The target was an AraC-type arabinose-binding/dimerisation domain-containing protein from Deinococci, and the sequence used may be only one domain of it. AraC-type proteins are commonly transcription regulators.

Target sequence: MNLLEKARYGAVRGVELLADHPEVRLVLFSLQEGQEVKGRGEPWVFLLALEGEGVLWAGERSLEARAGTLLMAEPGEPHGARAGQGRFLVLGIIAPRP

The site had two parts. One was a loop, G10 to R13, with small or greasy residues (G10, A11, V12) ending in a positive charge at R13. The other was a strand region, G34, Q35, E36, K38 and R82, flanked by loop residues Q32 and E33, where positive and negative side chains sat close together.

The binder was a nanobody, numbered here sequentially along its chain.

Starting binder: QVQLQESGGGLVQAGGSLRLSCAGSGRTISTMEMAWFRQAPGKEREFVSSIEPSGDDTVYRDSVKGRFTIARDNAANAVYLQMNSLKPEDTAVYYCAAFDYETSKEYWGQGTQVTVSS

Computed backbone of the complex, before any changes:
């Protein structure tokens, strides 16, 4: 699958479930400027920026992100992604699924 | 299935305030995420703010944070945008939008004009 072609930018943050298995869940987040997603999961969460620019954060850590930037949230940490200027595409990997 | 109608737009002096309302009809919007967008002449429609069904999670574009407040009243089947400290660059048609998580459908209102004079 081509994740850039699966992006869906709309009235709300795009959330597309790509895979849902007991061991791992994959989610694609498509954010227009100013949109964000937040989560508070028990499992490990990896946020990978695929396109655009924005911020990835976990707990008290935050990173300015662009394509290739990866942030790991440890179990129990609140985490999220926020689009900067323009569109921001982020892959979420949750292991194991919640 | 759901119709959205904005109201409360108008002409206001810079530094003034307006409160926009968006009334839902046809069905409840209480389970939907609600958003405001705006479109200035010659520009693309841009995200302004959103609020989740519970009302607990709100998001704002950076240029309006601290000046605009989104709120919902599920009993009235409505969402609001309080706009304070208005600037000429806030001049736009403001649209209410709803996202139905069950069907993945979006619904849009017709828009209300906000004009901020300098």
């Amino acid at each position: 699958m081509n994740l850039l072609e699966k992006a869906r930018y709309g009235a709300v943050r795009g959330v597309e479930l790509l895979a849902d298995h007991p061991e791992v869940r994959l989610v694609l987040f498509s954010l227009q400027e100013g949109q964000e997603v937040k989560g508070r999961g028990e499992p490990w969460v990896f946020l990978l920026a695929l396109e655009g620019e924005g911020v990835l954060w976990a707990g008290e850590r935050s990173l300015e992100a662009r394509a290739g930037t990866l942030l790991m949230a440890e179990p129990g940490e609140p985490h999220g992604a926020r689009a900067g200027q323009g569109r921001f595409l982020v892959l979420g990997i949750i292991a194991p699924r919640p | 299935q759901v119709q959205l109608q904005e109201s409360g737009g108008g002409l206001v002096q810079a530094g003034g305030s307006l409160r926009l309302s968006c009334a839902g009809s046809g069905r409840t919007i209480s389970t939907m995420e609600m958003a405001w967008f705006r479109q200035a002449p010659g520009k693309e429609r841009e995200f302004v703010s959103s609020i989740e069904p519970s009302g607990d999670d709100t998001v704002y574009r950076d240029s309006v944070k601290g000046r605009f407040t989104i709120a919902r009243d599920n009993a009235a089947n409505a969402v609001y945008l309080q706009m304070n400290s208005l600037k000429p660059e806030d001049t736009a048609v403001y649209y209410c939008a709803a996202f139905d998580y069950e069907t993945s459908k979006e619904y849009w209102g017709q828009g209300t004009q906000v004009t901020v004079s300098s």

In the starting model, CDR1 and CDR3 of the binder covered the target's loop, while CDR2 and the neighbouring framework lay along the strands. Binder framework residues F37 and W108 packed against A11, F47 against G34 and Q35, and R61 and D62 paired with target E33 and R82. All structures and binding outcomes described here were calculated by computer; none was measured in a laboratory.

The first trial combined three replacements: A to W at position 35, F to W at 99 and E to Y at 106. A35, in CDR1, made only slight contact with target A11. F99, in CDR3, packed on V12, and E106, also in CDR3, packed on A11 and hydrogen-bonded to its backbone. The triple variant was predicted to lose affinity for the target, by a large margin. No reliable placement emerged, so new contacts could not be read. Added bulk may have been the problem, but the three replacements could not be separated.

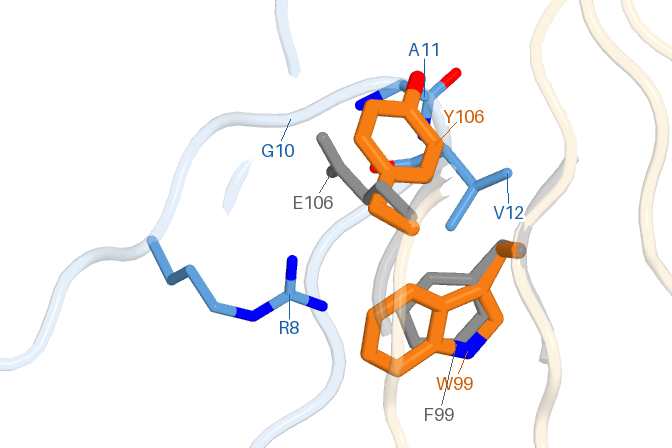
E106Y and F99W laid onto the earlier design's pose, with the old side chains gray, the new ones orange and target residues R8, G10, A11 and V12 blue. Each close-up shows one of several predicted models, with close polar atoms joined by dashes; the discussion ignores those that don't recur across predictions.

The next trial made one replacement, F to I at position 99, where the aromatic ring packed on target V12. The prediction was to think of F99I as a severe downgrade to binding. The model gave no trustworthy interface for it. Isoleucine is also greasy, so hydrophobicity alone evidently did not suffice; the loss of the flat ring was a plausible reason.

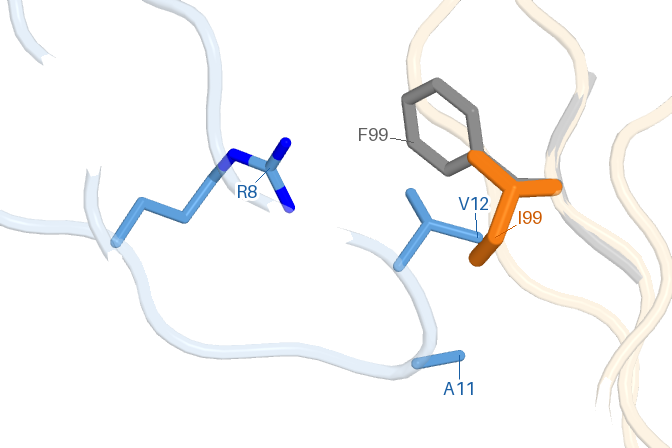
F99I laid onto the earlier design's pose, near target residues R8, A11 and V12.

A to V at position 35 followed, a small increase in size at the CDR1 residue that just grazed target A11. Annotation for the binder: A35V was predicted to make it bind the target much worse. The variant could not be placed with any certainty. The slight original contact did not explain so large a loss, though a lack of spare room around position 35 might.

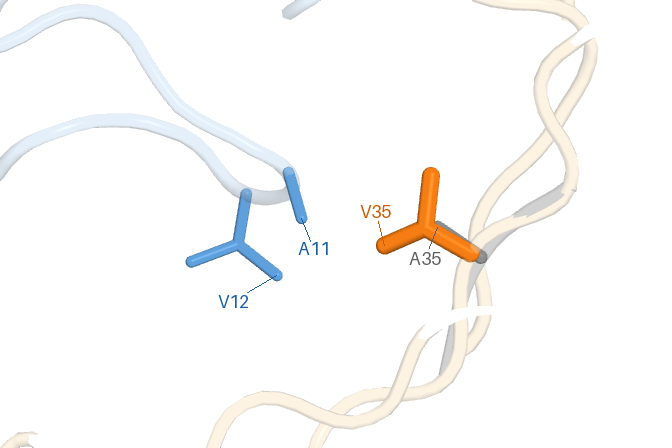
A35V laid onto the earlier design's pose, beside target residues A11 and V12.

Another trial joined E to Y at position 33, D to E at 57 and F to V at 99. E33, in CDR1, packed on V12 and formed a salt bridge with R13. D57, in CDR2, paired with K38 but lay near the like charge of E36. F99 packed on V12. The variant's affinity probably sank far below the incumbent's, and its binding mode was left unresolved. Tyrosine removed the charge that had paired with R13, a likely cost, but the trial could not apportion blame.

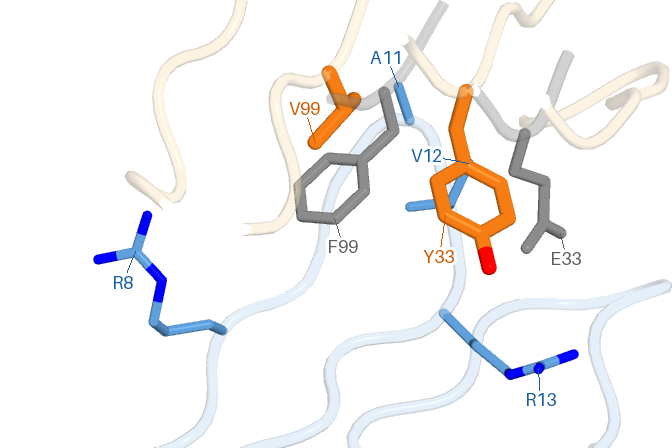
E33Y and F99V near target residues R8, A11, V12 and R13.

Y to W at position 101 tested a CDR3 residue at the edge of the interface, in marginal contact with target R13. After Y101W, the binder was predicted to hold on to the target far more loosely than the incumbent did. No dependable pose was available for comparison. Tryptophan is larger than tyrosine, but the contacts did not explain the size of the drop.

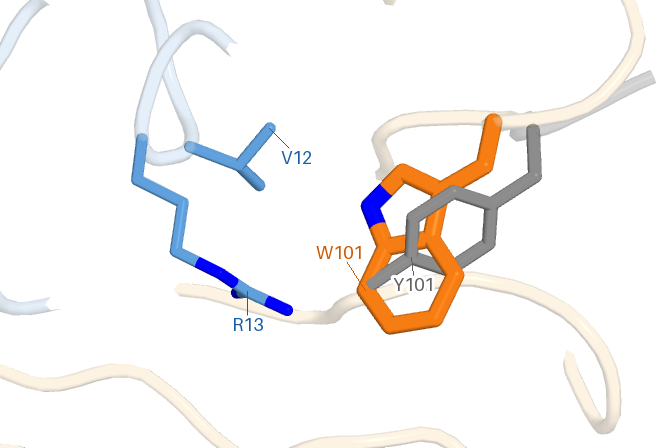
Y101W laid onto the earlier design's pose, near target residues V12 and R13.

Three replacements came together next: A to M at position 35, E to D at 52 and F to I at 99. A35 brushed A11, E52 in CDR2 formed a salt bridge with R13, and F99 packed on V12. The binding call for the set was computed as greatly weakened relative to the incumbent. The modelled interface was too uncertain to interpret. F99I had already done badly alone, so it may have contributed, while the effect of E52D remained unknown.

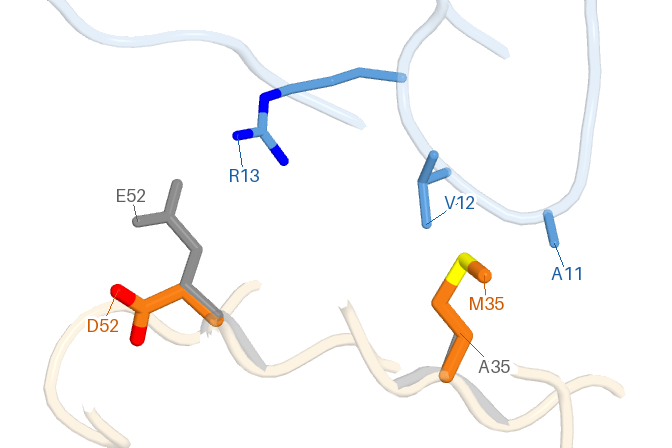
E52D and A35M laid onto the earlier design's pose, with target residues A11, V12 and R13.

The following trial combined V to N at position 59, F to H at 99 and S to N at 104. V59, in CDR2, packed on target Q35 and E36; F99 packed on V12; S104, in CDR3, had no steady contact. This variant was predicted to gain affinity for the target, and all three replacements were carried forward in the new incumbent. N59's side chain hydrogen-bonded to the backbone of G34 and to R82, while still packing on E36. H99 kept the V12 contact, and N104 only skimmed R8. A polar side chain at position 59 probably suited these polar surroundings better, but the gain belonged to the set.

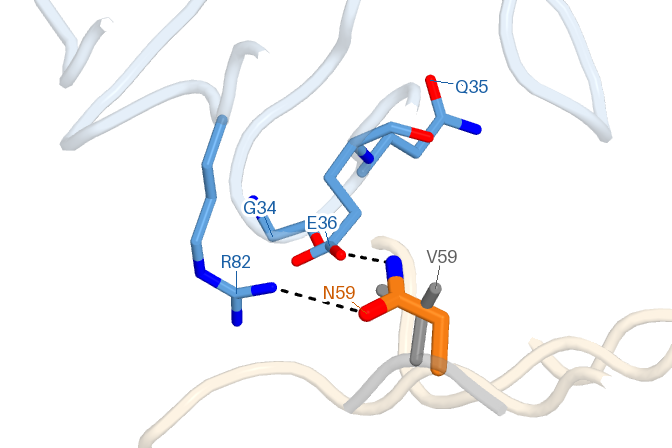
V59N beside target residues G34, Q35, E36 and R82.

With that incumbent, E to D at position 33 shortened the CDR1 acid that packed on V12 and paired with R13. The prediction was to think of E33D as a steep downgrade to binding. It yielded no pose that could be relied on. Aspartate kept the negative charge, so the shorter reach was the likelier difficulty.

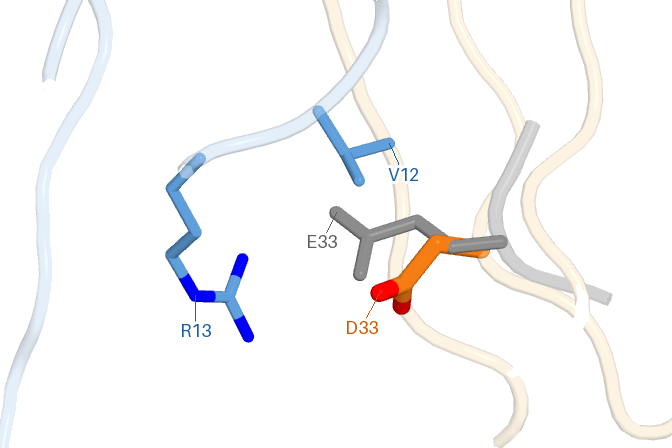
E33D near target residues V12 and R13.

D to R at position 57 reversed the charge of a CDR2 residue that formed a salt bridge with target K38. Annotation for the binder: D57R was predicted to make it bind the target much worse. A settled interface was not recovered. Arginine and lysine are both positively charged, so an attraction had probably been exchanged for repulsion.

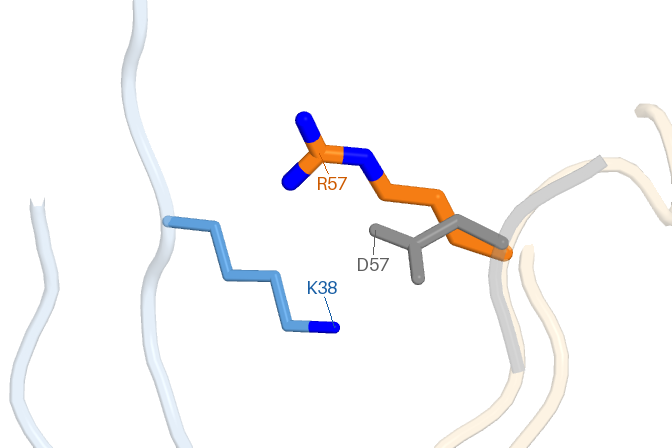
D57R beside target residue K38.

N to R at position 59 altered the newly introduced asparagine, which touched E36 and hydrogen-bonded to R82 and the G34 backbone. The variant's affinity probably sank far below the incumbent's. Its contacts could not be assigned securely. Arginine was longer and brought a positive charge towards R82, either of which could have disturbed the fit.

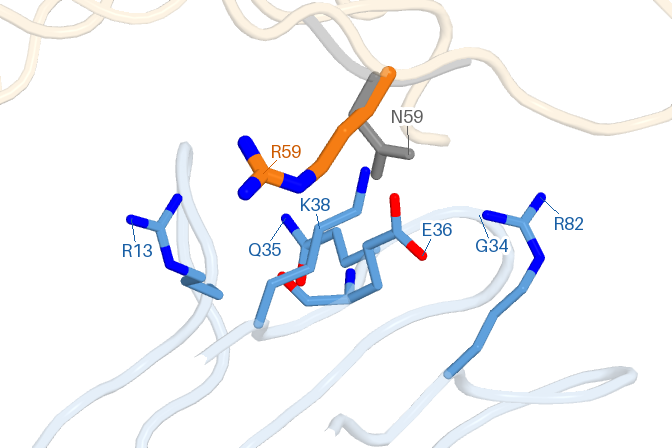
N59R among target residues R13, G34, Q35, E36, K38 and R82.

A to E at position 35 put a charged, longer side chain where alanine had lightly touched A11. After A35E, the binder was predicted to hold on to the target far more loosely than the incumbent did. The result offered no believable new contacts. Both the size and the charge of glutamate were poorly matched to a tight spot near a small, uncharged residue.

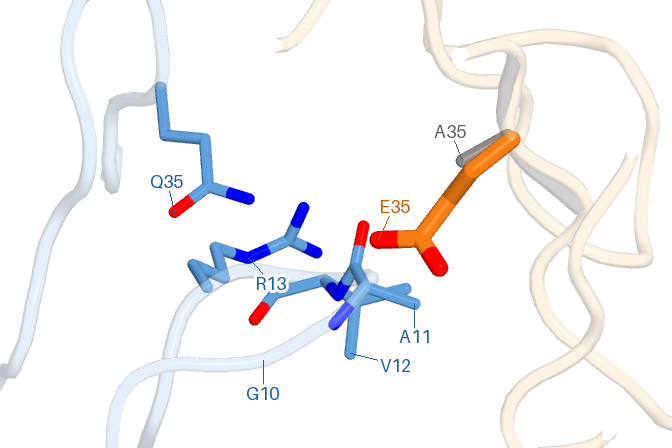
A35E laid onto the earlier design's pose, with target residues G10, A11, V12, R13 and Q35.

A to I at position 35 returned to a greasy side chain, again in place of the alanine that skimmed A11. The binding call was computed as greatly weakened relative to the incumbent. The variant's position on the target stayed unclear. Isoleucine avoided the charge of glutamate but not the added bulk, which again pointed to limited space.

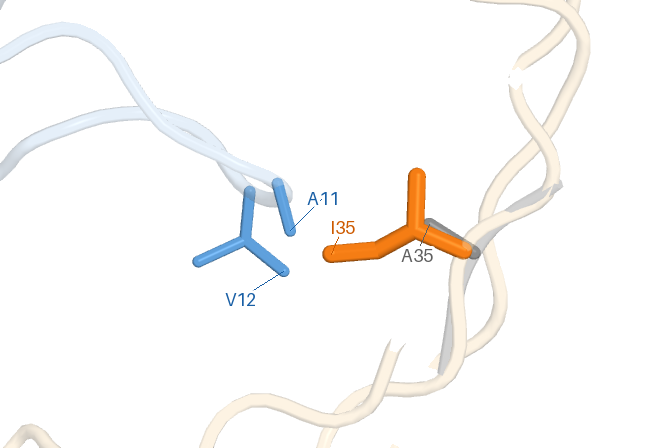
A35I laid onto the earlier design's pose, beside target residues A11 and V12.

E to Y at position 106 tested one of the first trial's replacements alone. In the incumbent, E106 packed on G10 and A11, and its side chain hydrogen-bonded to the A11 backbone. The E106Y variant was predicted to lose a great deal of affinity for the target. No firm interface could be described. Tyrosine was bulkier and lacked the negative charge, so either change might have been responsible.

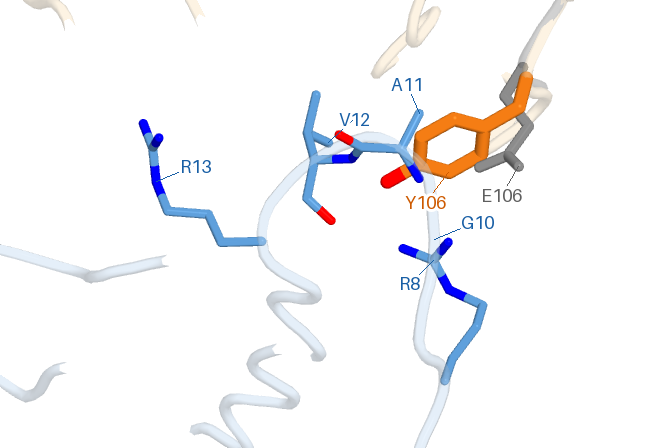
E106Y laid onto the earlier design's pose, near target residues R8, G10, A11, V12 and R13.

A further trial grouped N to D at position 59, Y to P at 101 and E to R at 106. N59 held G34, E36 and R82, Y101 made a marginal contact with R13, and E106 engaged G10 and A11. The prediction was to think of the set as a drastic downgrade to binding. The computed arrangement was not dependable. Arginine reversed the charge at 106, and D59 placed a negative charge near E36, but neither effect was isolated.

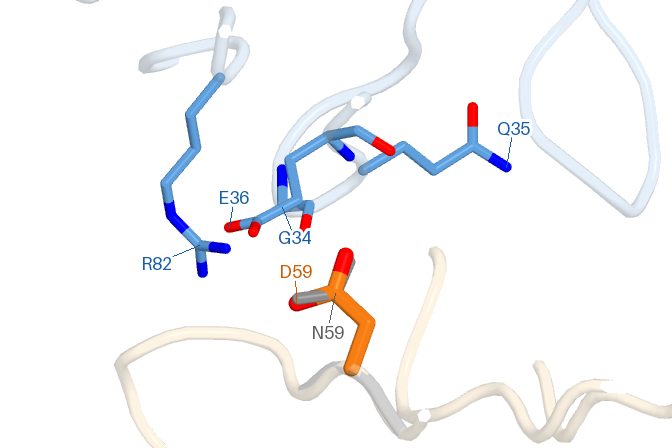
N59D laid onto the earlier design's pose, near target residues G34, Q35, E36 and R82.

E to N at position 106 gave a shorter, uncharged but still polar side chain in place of the glutamate that packed on G10 and A11 and hydrogen-bonded to the A11 backbone. Annotation for the binder: E106N was predicted to make it bind the target much worse. There was no secure pose to show whether the hydrogen bond survived. Losing the negative charge was a possible reason.

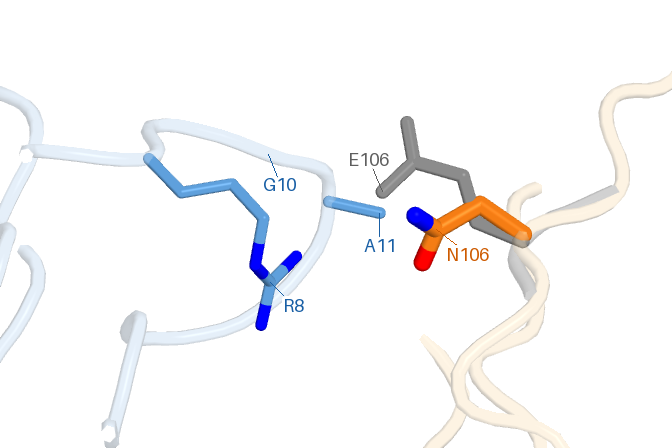
E106N laid onto the earlier design's pose, beside target residues R8, G10 and A11.

E to D at position 106 also shortened the side chain that contacted G10 and A11, but kept its acid group. The variant's affinity probably rose above the incumbent's, and D106 was carried forward. The aspartate kept the hydrogen bond to the A11 backbone and the packing on A11, while the packing on G10 was no longer seen. A compact acid may simply have fitted this small-residue loop better.

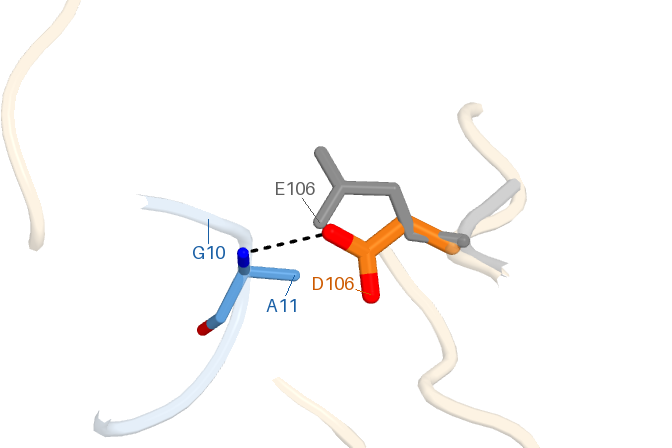
E106D beside target residues G10 and A11.

E to D at position 33 was then tried again, now alongside D106. E33 still packed on V12 and paired with R13. After E33D, the binder was predicted to hold on to the target more loosely than the incumbent did, a plain loss rather than a collapse. D33 retained both the V12 packing and the R13 salt bridge, so the listed contacts did not explain the decline; the shorter side chain may have made them less favourable.

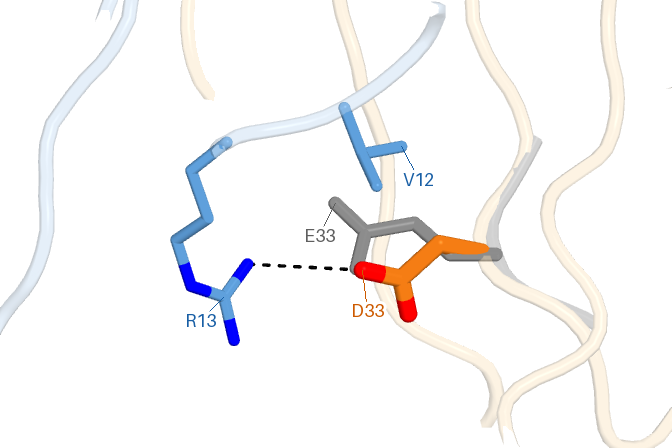
E33D near target residues V12 and R13.

A to M at position 35 placed a long, flexible, greasy side chain at the point of slight contact with A11. The binding call was computed as greatly weakened relative to the incumbent. The pose was again too doubtful to read. Even without a charge or a branched shape, the larger side chain appeared not to be tolerated.

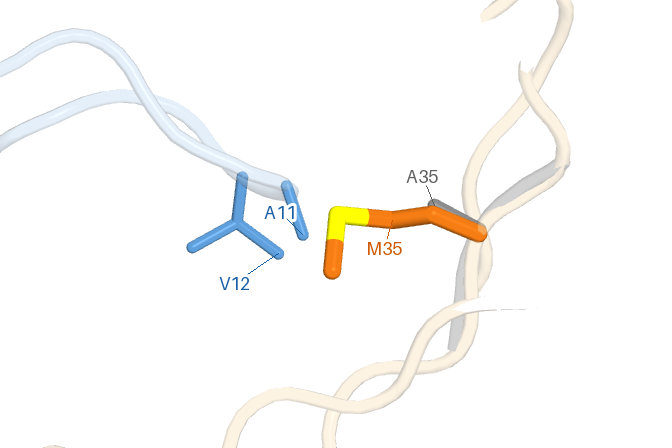
A35M laid onto the earlier design's pose, beside target residues A11 and V12.

The last trial combined E to Y at position 33, E to Q at 52 and N to V at 59. E33 and E52 both formed salt bridges with R13, and N59 held G34, E36 and R82. The triple variant was predicted to lose affinity for the target, again by a large margin. No stable set of contacts could be drawn from it. Two negative charges near R13 had gone at once, a probable cost, though the share of each replacement was unknown.

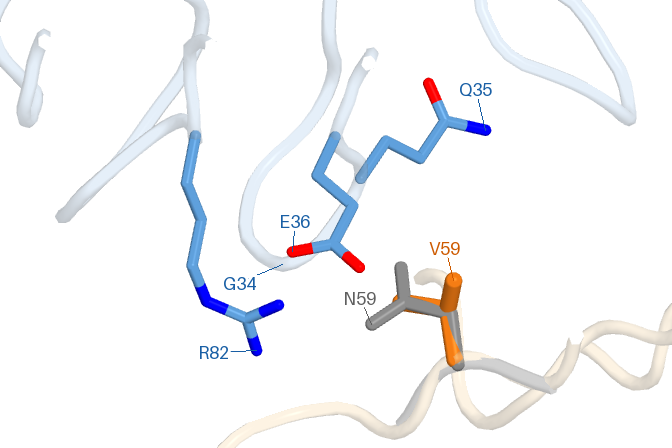
N59V laid onto the earlier design's pose, beside target residues G34, Q35, E36 and R82.

The overall best design was therefore the starting nanobody with V59N, F99H, S104N and E106D, predicted to bind far better than the start.

Final binder: QVQLQESGGGLVQAGGSLRLSCAGSGRTISTMEMAWFRQAPGKEREFVSSIEPSGDDTNYRDSVKGRFTIARDNAANAVYLQMNSLKPEDTAVYYCAAHDYETNKDYWGQGTQVTVSS

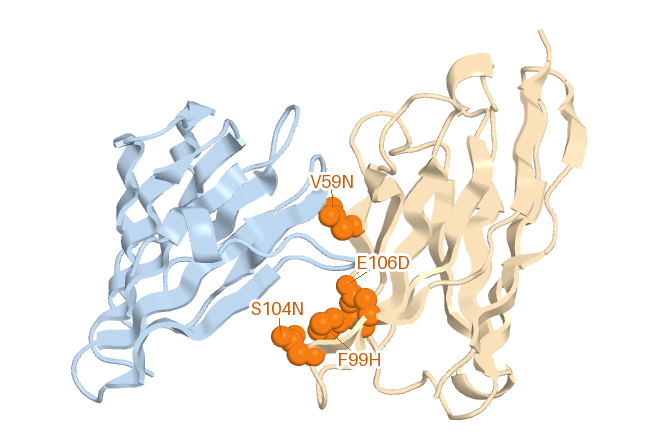
The whole final complex, with the target pale blue, the binder pale orange and the side chains that differ from the start shown as orange spheres.

For this target, the predictions favor a binder that matches charge along the strands and stays compact against the A11 loop. Position 33 is best served by glutamate, facing V12 and R13; aspartate fell short in both backgrounds. Position 52 also pairs an acid with R13, but its replacements were tested only in groups, so keeping glutamate is the cautious choice. Position 57 wants a negative charge opposite K38, and arginine there should be avoided.

At position 59, asparagine suits the polar patch formed by G34, E36 and R82, although its benefit arrived with two other replacements. Arginine is disfavored there, while aspartate and valine failed only in company. At position 106, a short acid is favored next to A11: aspartate improved on glutamate, whereas tyrosine and asparagine each did badly alone. Position 99 appears to need a ring of moderate size against V12. Phenylalanine and histidine both made that contact, and isoleucine failed alone, but histidine's own contribution was never isolated.

Position 35 should stay alanine, since every larger side chain tried there did badly, alone or in a group. Y101 is also best left in place, even though its contact with R13 is slight and the reason for its sensitivity is unclear. The framework contacts from F37, F47, R61, D62 and W108 were never varied, so they are sensible to keep but untested.